# Recognizing a Nostoc guanylate cyclase with a nanobody

A protein surface that mixes hydrocarbon with polar groups poses two problems at once. A binder must cover the nonpolar side chains closely, and it must replace the hydrogen bonds that polar groups lose when water leaves. This site on a guanylate cyclase from Nostoc is such a surface, assembled from helices, strands and loops.

Target sequence: MLSPELLAKAFPFHFAFSRNREIVQTGEVLERISPEPLVGKLIEQHFQINRPKILIDFDAISKQPRALFILEFLHNGMQLKGQMMYQPEEEVIFFLGSPWITDTTSLAPLGIKLK

Starting nanobody: EVQLVESGGGLVQAGGSLRLSCAASGFTFSIFAFTWYRQAPGKEREWVAAINRDGSAIYADSVKGRFTISRDNSKNTVYLQMNSLKPEDTAVYYCNVLYVPSADDIYDYWGQGTQVTVSS

In silico complex, binder last:
Amino acid sequence: MLSPELLAKAFPFHFAFSRNREIVQTGEVLERISPEPLVGKLIEQHFQINRPKILIDFDAISKQPRALFILEFLHNGMQLKGQMMYQPEEEVIFFLGSPWITDTTSLAPLGIKLK
Amino acid sequence: EVQLVESGGGLVQAGGSLRLSCAASGFTFSIFAFTWYRQAPGKEREWVAAINRDGSAIYADSVKGRFTISRDNSKNTVYLQMNSLKPEDTAVYYCNVLYVPSADDIYDYWGQGTQVTVSS
Repeated sequence: MLSPELLAKAFPFHFAFSRNREIVQTGEVLERISPEPLVGKLIEQHFQINRPKILIDFDAISKQPRALFILEFLHNGMQLKGQMMYQPEEEVIFFLGSPWITDTTSLAPLGIKLK
Repeated sequence: EVQLVESGGGLVQAGGSLRLSCAASGFTFSIFAFTWYRQAPGKEREWVAAINRDGSAIYADSVKGRFTISRDNSKNTVYLQMNSLKPEDTAVYYCNVLYVPSADDIYDYWGQGTQVTVSS
């Protein structure tokens, strides 16, 4: 299994959650851009599932291993595209997501880049 | 040129209300989420509320139930309705857009801020 440190760098926008929808782990960039710590919070406090149209429920999500999920990070509206990977030994689901850009007008907001 | 201009701040008695506005220009307003932050003198900037493109909103615990964030895409404006104001709400309030197309491309836009002062 990849170490949490390597996973956080390889999938900087990932997160993992428990059966109770509690976030237990996040990628490096997702943590950096969040206005408050995500670990310990509930998924629905910070994310919504835009596709597929299913409840934020561990068992419902775990039955969708091949589906492509589109999530939205509510703080900044960033859409994330990825898969939900159930890990039965740890009783967690990993969302291995990356930014999803749907509108070419995103090229217009050029400005000071954060380092 | 991306611009965010806050307005509506002022002096108000505790228990009162204010509505802040953030007028946005230079980009496609309707596809972005917006965030309010605040900063009191000598303190770090604090997240207050965010509203996504479909109008779903989230709030910091310190303002939940008292503040309401909203948006009007026809006016390219975001609002923060602040009710039941307390002296600890005294701060400069900033409108923010954070655009993250990739791990290496994080773009951060801020307005100049509007002062809110809540007297006891």

All structures and effects here are computed, and none has been confirmed by experiment. Each mutant is made from, and compared with, the best design so far, called the template. Mutations are always in the nanobody, and numbering runs sequentially along each chain, without an antibody scheme.

## Ser56 to Gly

Ser56, in the binding loop CDR2, only grazes the target's Gln48. With glycine, predicted binding is much stronger, and this mutant becomes the template. Gly56 makes no lasting contact, although the backbone of the nanobody's Leu98 gains a hydrogen bond to target Asn76. The effect may be indirect, since the local contacts do not explain it.

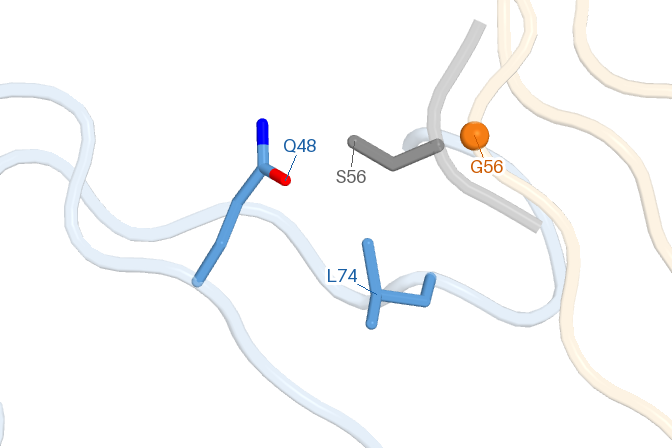
Ser56 to Gly near target Gln48 and Leu74, with the old side chain gray, the new one orange and target residues blue. Only one of the repeated predictions is pictured each time, with dashes for its possible hydrogen bonds; the discussion ignores those that don't recur across predictions.

## Tyr99 to Ser and Ala103 to Tyr

In CDR3, Tyr99 rests on the target's Leu110 and Ala103 on its Phe13. Predicted binding is reduced. The nanobody shifts, bringing Ser99 against target Leu107 and Tyr103 against target Ser98, and hydrogen bonds from its Thr35 and Leu98 are lost. Either the lost ring or the added bulk could be responsible.

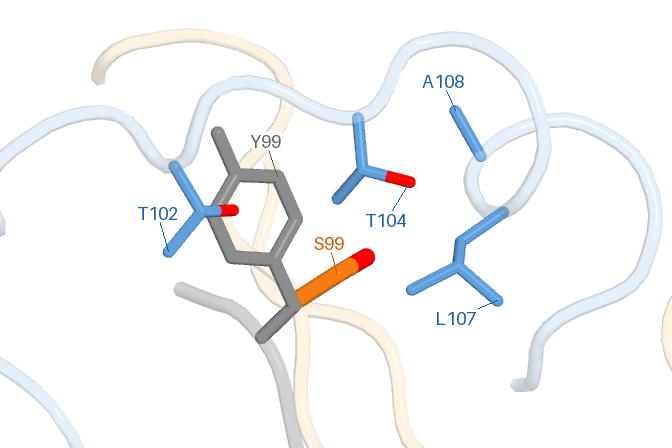
Overlay of Tyr99 to Ser near target Thr102, Thr104, Leu107 and Ala108.

## Ile31 to Thr and Tyr109 to Ile

Ile31 in CDR1 touches the target's Ser106, while Tyr109 in CDR3 lies against its Leu110. The pair makes predicted binding much weaker, and no reliable complex emerges. Both mutations remove nonpolar surface from the contact with one target helix, but their effects cannot be separated.

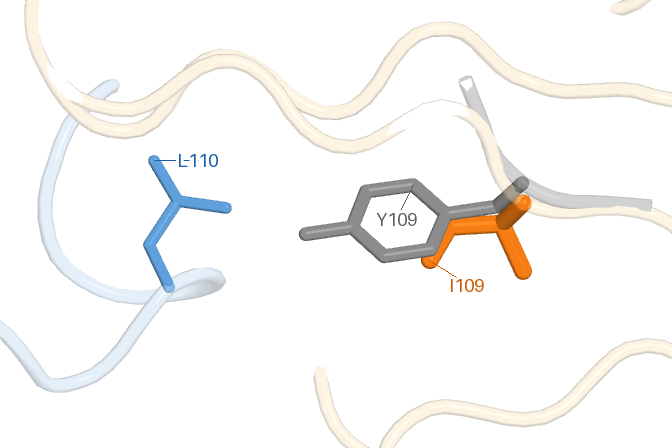
Overlay of Tyr109 to Ile beside target Leu110.

## Val100 to Met and Ala103 to Phe

Val100 in CDR3 nestles among the target's Phe13, Ile33 and Met78, and Ala103 also meets Phe13. Predicted binding is greatly reduced, with the nanobody's placement left uncertain. Both replacements are larger, so crowding of this hydrophobic patch by one or both is plausible.

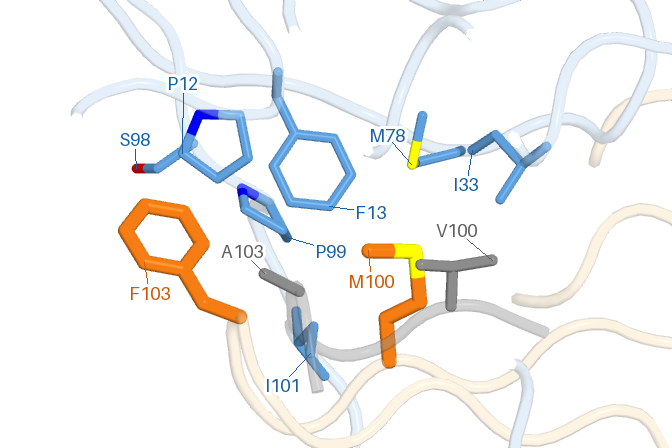
Val100 to Met and Ala103 to Phe, with target Phe13, Ile33, Met78 and Ile101.

## Ile58 to Val

Ile58 in CDR2 leans on the target's Leu74. Removing one carbon makes predicted binding weaker. Valine still reaches Leu74, while elsewhere the nanobody's Phe32 gains contact with target Leu107 and its Tyr107 leaves target Leu114. The shorter side chain probably covers Leu74 less fully.

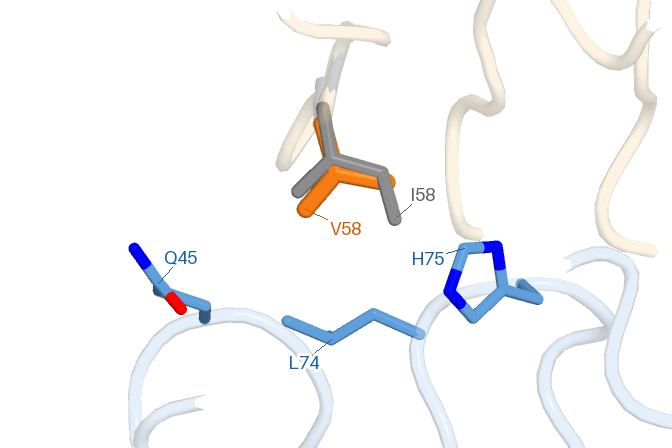
Ile58 to Val beside target Gln45, Leu74 and His75.

## Tyr99 to Arg

Here Tyr99, the CDR3 neighbor of target Leu110, changes alone. Predicted binding is much weaker. Arg99 forms a salt bridge with target Asp103, but the nanobody moves, breaking the hydrogen bonds from its Asn52 to target Glu72 and from its Leu98 to target Asn76. The new ion pair apparently cannot repay the disturbance.

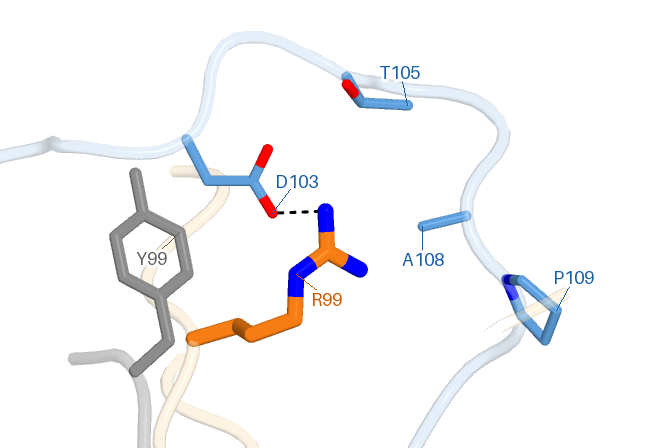
Overlay of Tyr99 to Arg near target Asp103, Thr105, Ala108 and Pro109.

## Ala33 to Gln

The methyl group of Ala33, in CDR1, sits against the target's Asn76. Glutamine leaves predicted binding sharply reduced, and no trustworthy arrangement is found. An amide could in principle pair with asparagine, but there is probably no room for it so close to the target loop.

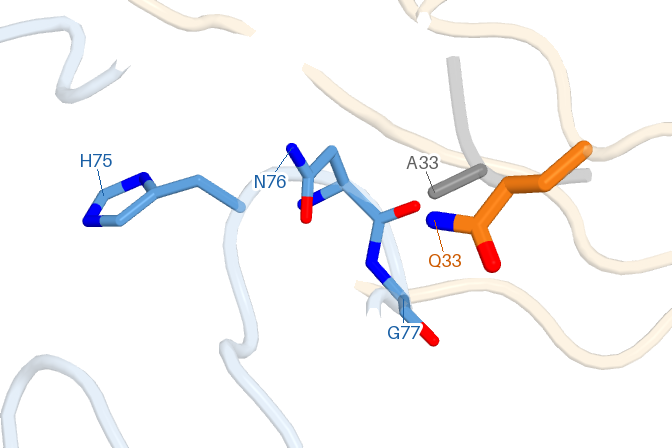
Ala33 to Gln facing target His75, Asn76 and Gly77.

## Asn52 to Ile and Arg53 to Leu

In CDR2, Asn52 hydrogen bonds to the target's Glu72, and Arg53 just brushes its Gln79. Predicted binding is far weaker, without a dependable model of the complex. Hydrocarbon cannot donate a hydrogen bond to the Glu72 carboxylate, which is a likely cost, although losing the arginine may also matter.

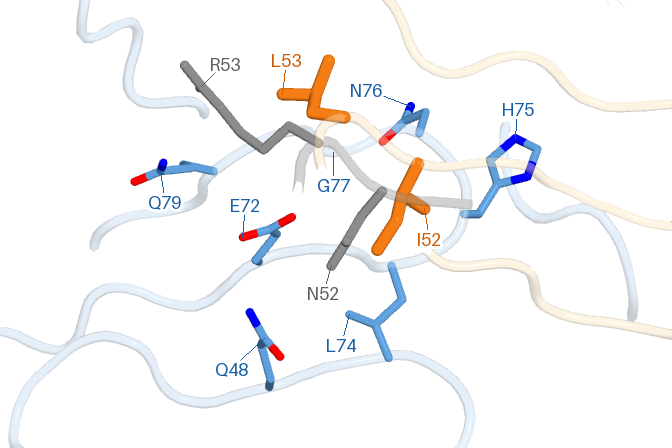
Asn52 to Ile and Arg53 to Leu, with target Gln48, Glu72 and Gln79.

## Leu98 to Gln

Leu98 in CDR3 lies against the target's Asn76 and hydrogen bonds to it through the backbone. Predicted binding is improved, and the template takes on Gln98 alongside Gly56. Glutamine hydrogen bonds to Asn76, while the nanobody's Ile106 reaches target Ile33 and its Tyr109 bonds to the backbone of target Gly111. An amide seems to suit these partly polar surroundings better than hydrocarbon does.

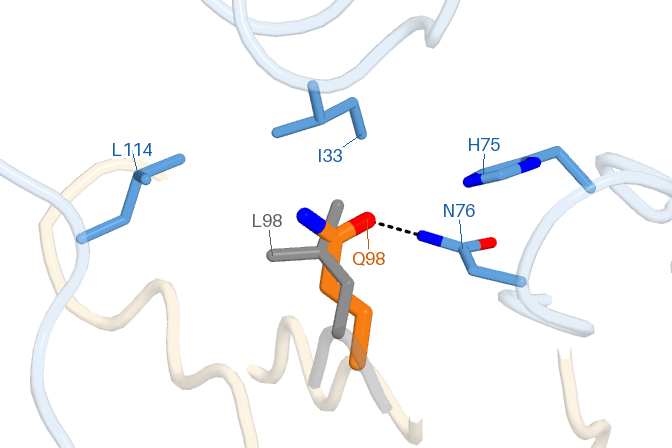
Leu98 to Gln among target Ile33, His75, Asn76 and Leu114.

## Asp104 to Asn

The backbone of Asp104, in CDR3, hydrogen bonds to the target's Lys113. Predicted binding is essentially unchanged, so the template stays. Asn104 has no persistent partner, and the nanobody's Tyr109 lets go of target Gly111. Neither these contacts nor the negative charge appears to count for much.

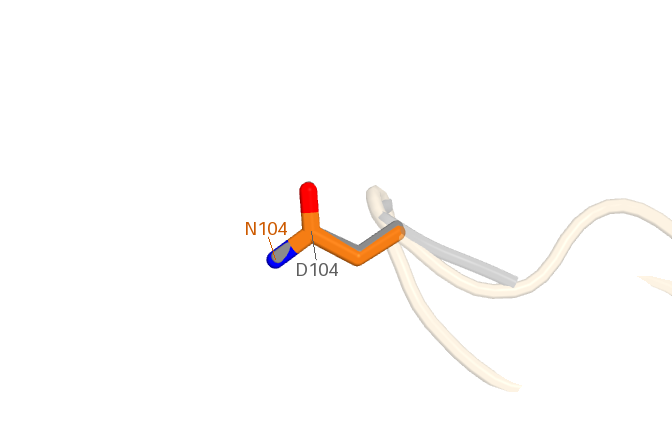
Asp104 to Asn, with no target residue near enough to be drawn.

## Tyr99 to Phe and Asp105 to Glu

Tyr99 contacts the target's Leu110, and Asp105, farther along CDR3, forms a salt bridge with its Lys113. The mutant leaves predicted binding about the same and is set aside. Phe99 settles among target Ile101, Leu107 and Ile112, whereas Glu105 finds no stable partner. Better packing may offset the lost ion pair, or both changes may be minor.

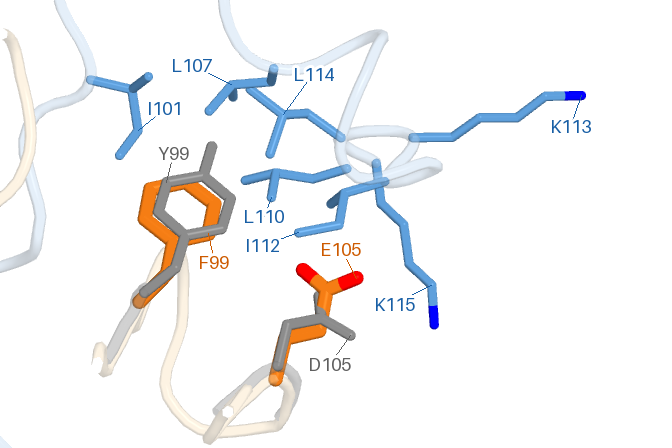
Tyr99 to Phe and Asp105 to Glu, with target Ile101, Leu107, Leu110, Ile112 and Lys113.

## Asp108 to Arg

Asp108 in CDR3 shares a backbone-to-backbone hydrogen bond with the target's Ile112. Reversing the charge leaves predicted binding practically unchanged, and the template is retained. Arg108 lies on target Leu114, and the nanobody's Gln98 switches its hydrogen bond from target Asn76 to the backbone of target Ile33. These exchanges seem to balance.

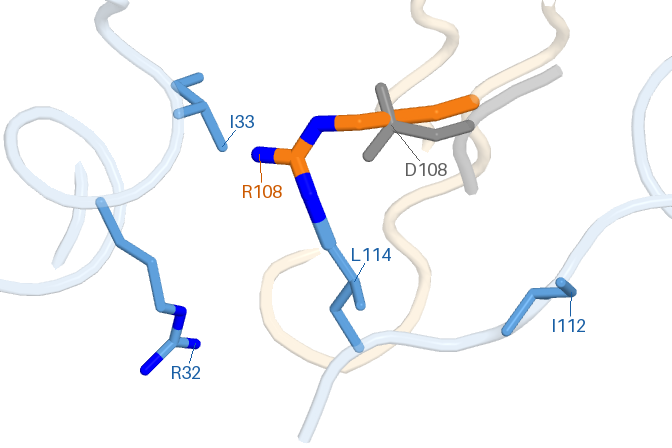
Asp108 to Arg near target Arg32, Ile33, Ile112 and Leu114.

## Gly56 to Thr and Tyr99 to Ile

Gly56 in CDR2 has no regular partner, and Tyr99 in CDR3 rests on the target's Leu110. Predicted binding is stronger, and both mutations join Gln98 in the template. Thr56 hydrogen bonds to target Gln48, and Ile99 meets target Ile112. The nanobody's Val2 and Phe27 now touch target Leu110. Each replacement matches the polarity of its partner, but the gain cannot be assigned to either alone.

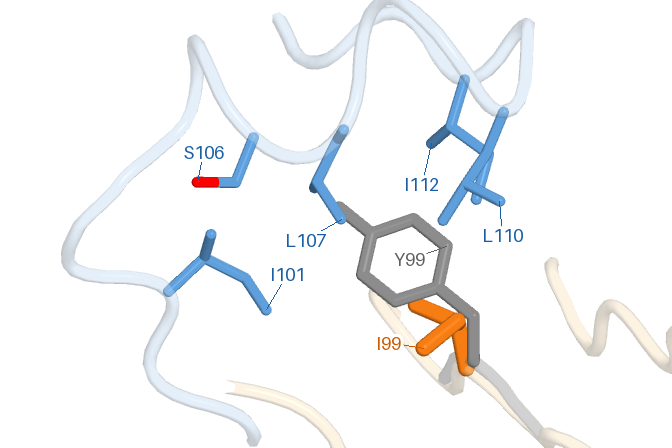
Tyr99 to Ile among target Ile101, Leu107, Leu110 and Ile112.

## Ile31 to Asn

Ile31 in CDR1 lies against the target's Ser106. Predicted binding is about the same, and the template keeps isoleucine. Asn31 preserves that contact and adds a hydrogen bond to target Asp103, while the nanobody's Asn52 loses one to target Gln48. A large nonpolar side chain therefore seems unnecessary at position 31.

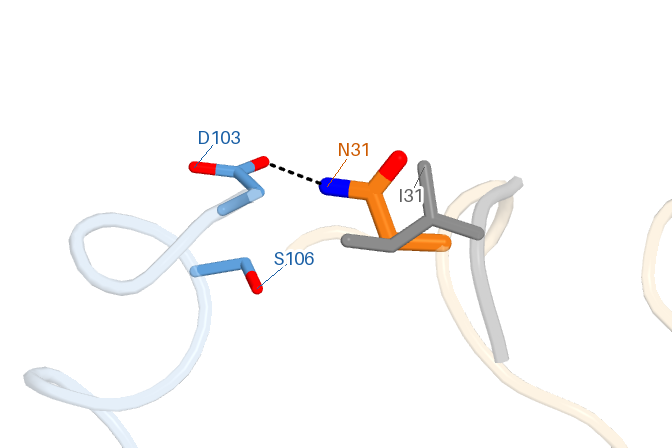
Ile31 to Asn beside target Asp103 and Ser106.

## Asn52 to Gln

In this template, Asn52 of CDR2 hydrogen bonds to both Gln48 and Glu72 of the target. With an extra methylene, predicted binding is reduced. Gln52 still touches Glu72 but bonds instead to the backbone of target Leu74, and the nanobody's Thr56 loses its bond to target Gln48. The longer amide probably overshoots the partners that asparagine reaches.

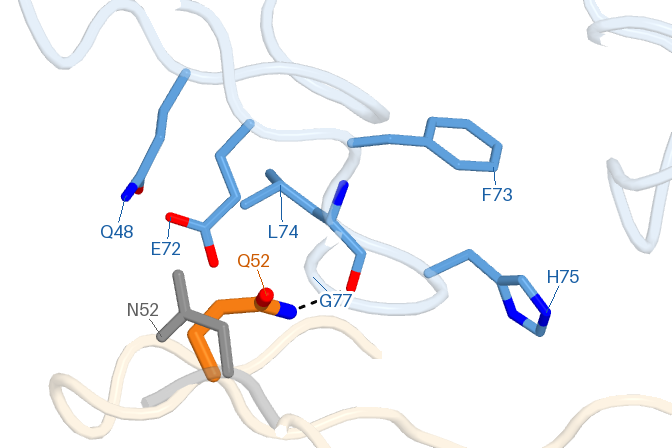
Asn52 to Gln with target Gln48, Glu72 and Leu74.

## Gln98 to Leu

Gln98 in CDR3 hydrogen bonds to the target's Asn76. Restoring leucine makes predicted binding weaker. Leu98 touches Asn76 without bonding to it, and the nanobody loses the contacts of Asn52 with target Gln48 and of Ile106 with target Ile33. The reversal supports a preference for the amide in a second background.

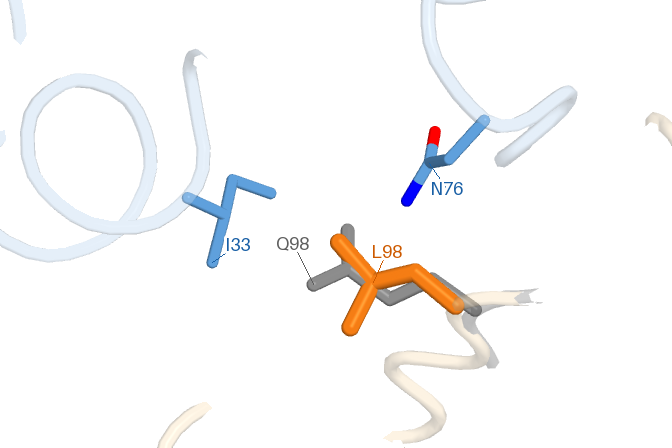
Gln98 to Leu beside target Ile33 and Asn76.

## The resulting design

The best design carries Thr56, Gln98 and Ile99. Its predicted binding is much stronger than that of the starting nanobody, and its interface is modelled with confidence.

Final sequence: EVQLVESGGGLVQAGGSLRLSCAASGFTFSIFAFTWYRQAPGKEREWVAAINRDGTAIYADSVKGRFTISRDNSKNTVYLQMNSLKPEDTAVYYCNVQIVPSADDIYDYWGQGTQVTVSS

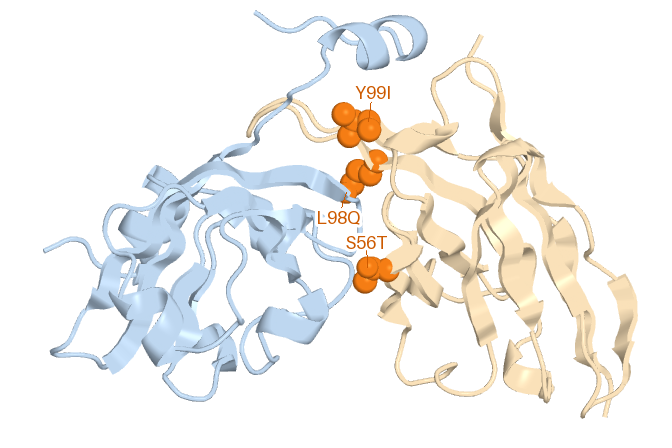
The whole final complex, with the target pale blue, the nanobody pale orange and side chains that differ from the start as orange spheres.

## What this target asks of a binder

Along the target's polar strands, the predictions favor short hydrogen-bonding side chains, with nanobody Asn52 bridging Gln48 and Glu72. Position 56 does well as glycine, or as threonine in company with Ile99. The target loop from Leu74 to Asn76 is best met by isoleucine at nanobody position 58, a small alanine at 33 and glutamine at 98, with Thr35 and Trp47 engaging target His75.

On the hydrophobic side, the predictions favor keeping the compact Val100 and Ala103 against target Phe13. They also favor an uncharged, hydrophobic residue at 99, near target Leu110 and Ile112, and Tyr109 is worth retaining on Leu110. These preferences rest largely on paired mutations and are less certain. Nanobody positions 31, 104 and 108 tolerate the single changes in polarity or charge tried there.

The changes to avoid are arginine at 99, a longer side chain at 33 or 52, a shorter one at 58, added bulk at 100 and 103 together, and hydrocarbon at 52 and 53 together. In these predictions, a new salt bridge or hydrogen bond is a poor trade if it displaces the contacts already in place.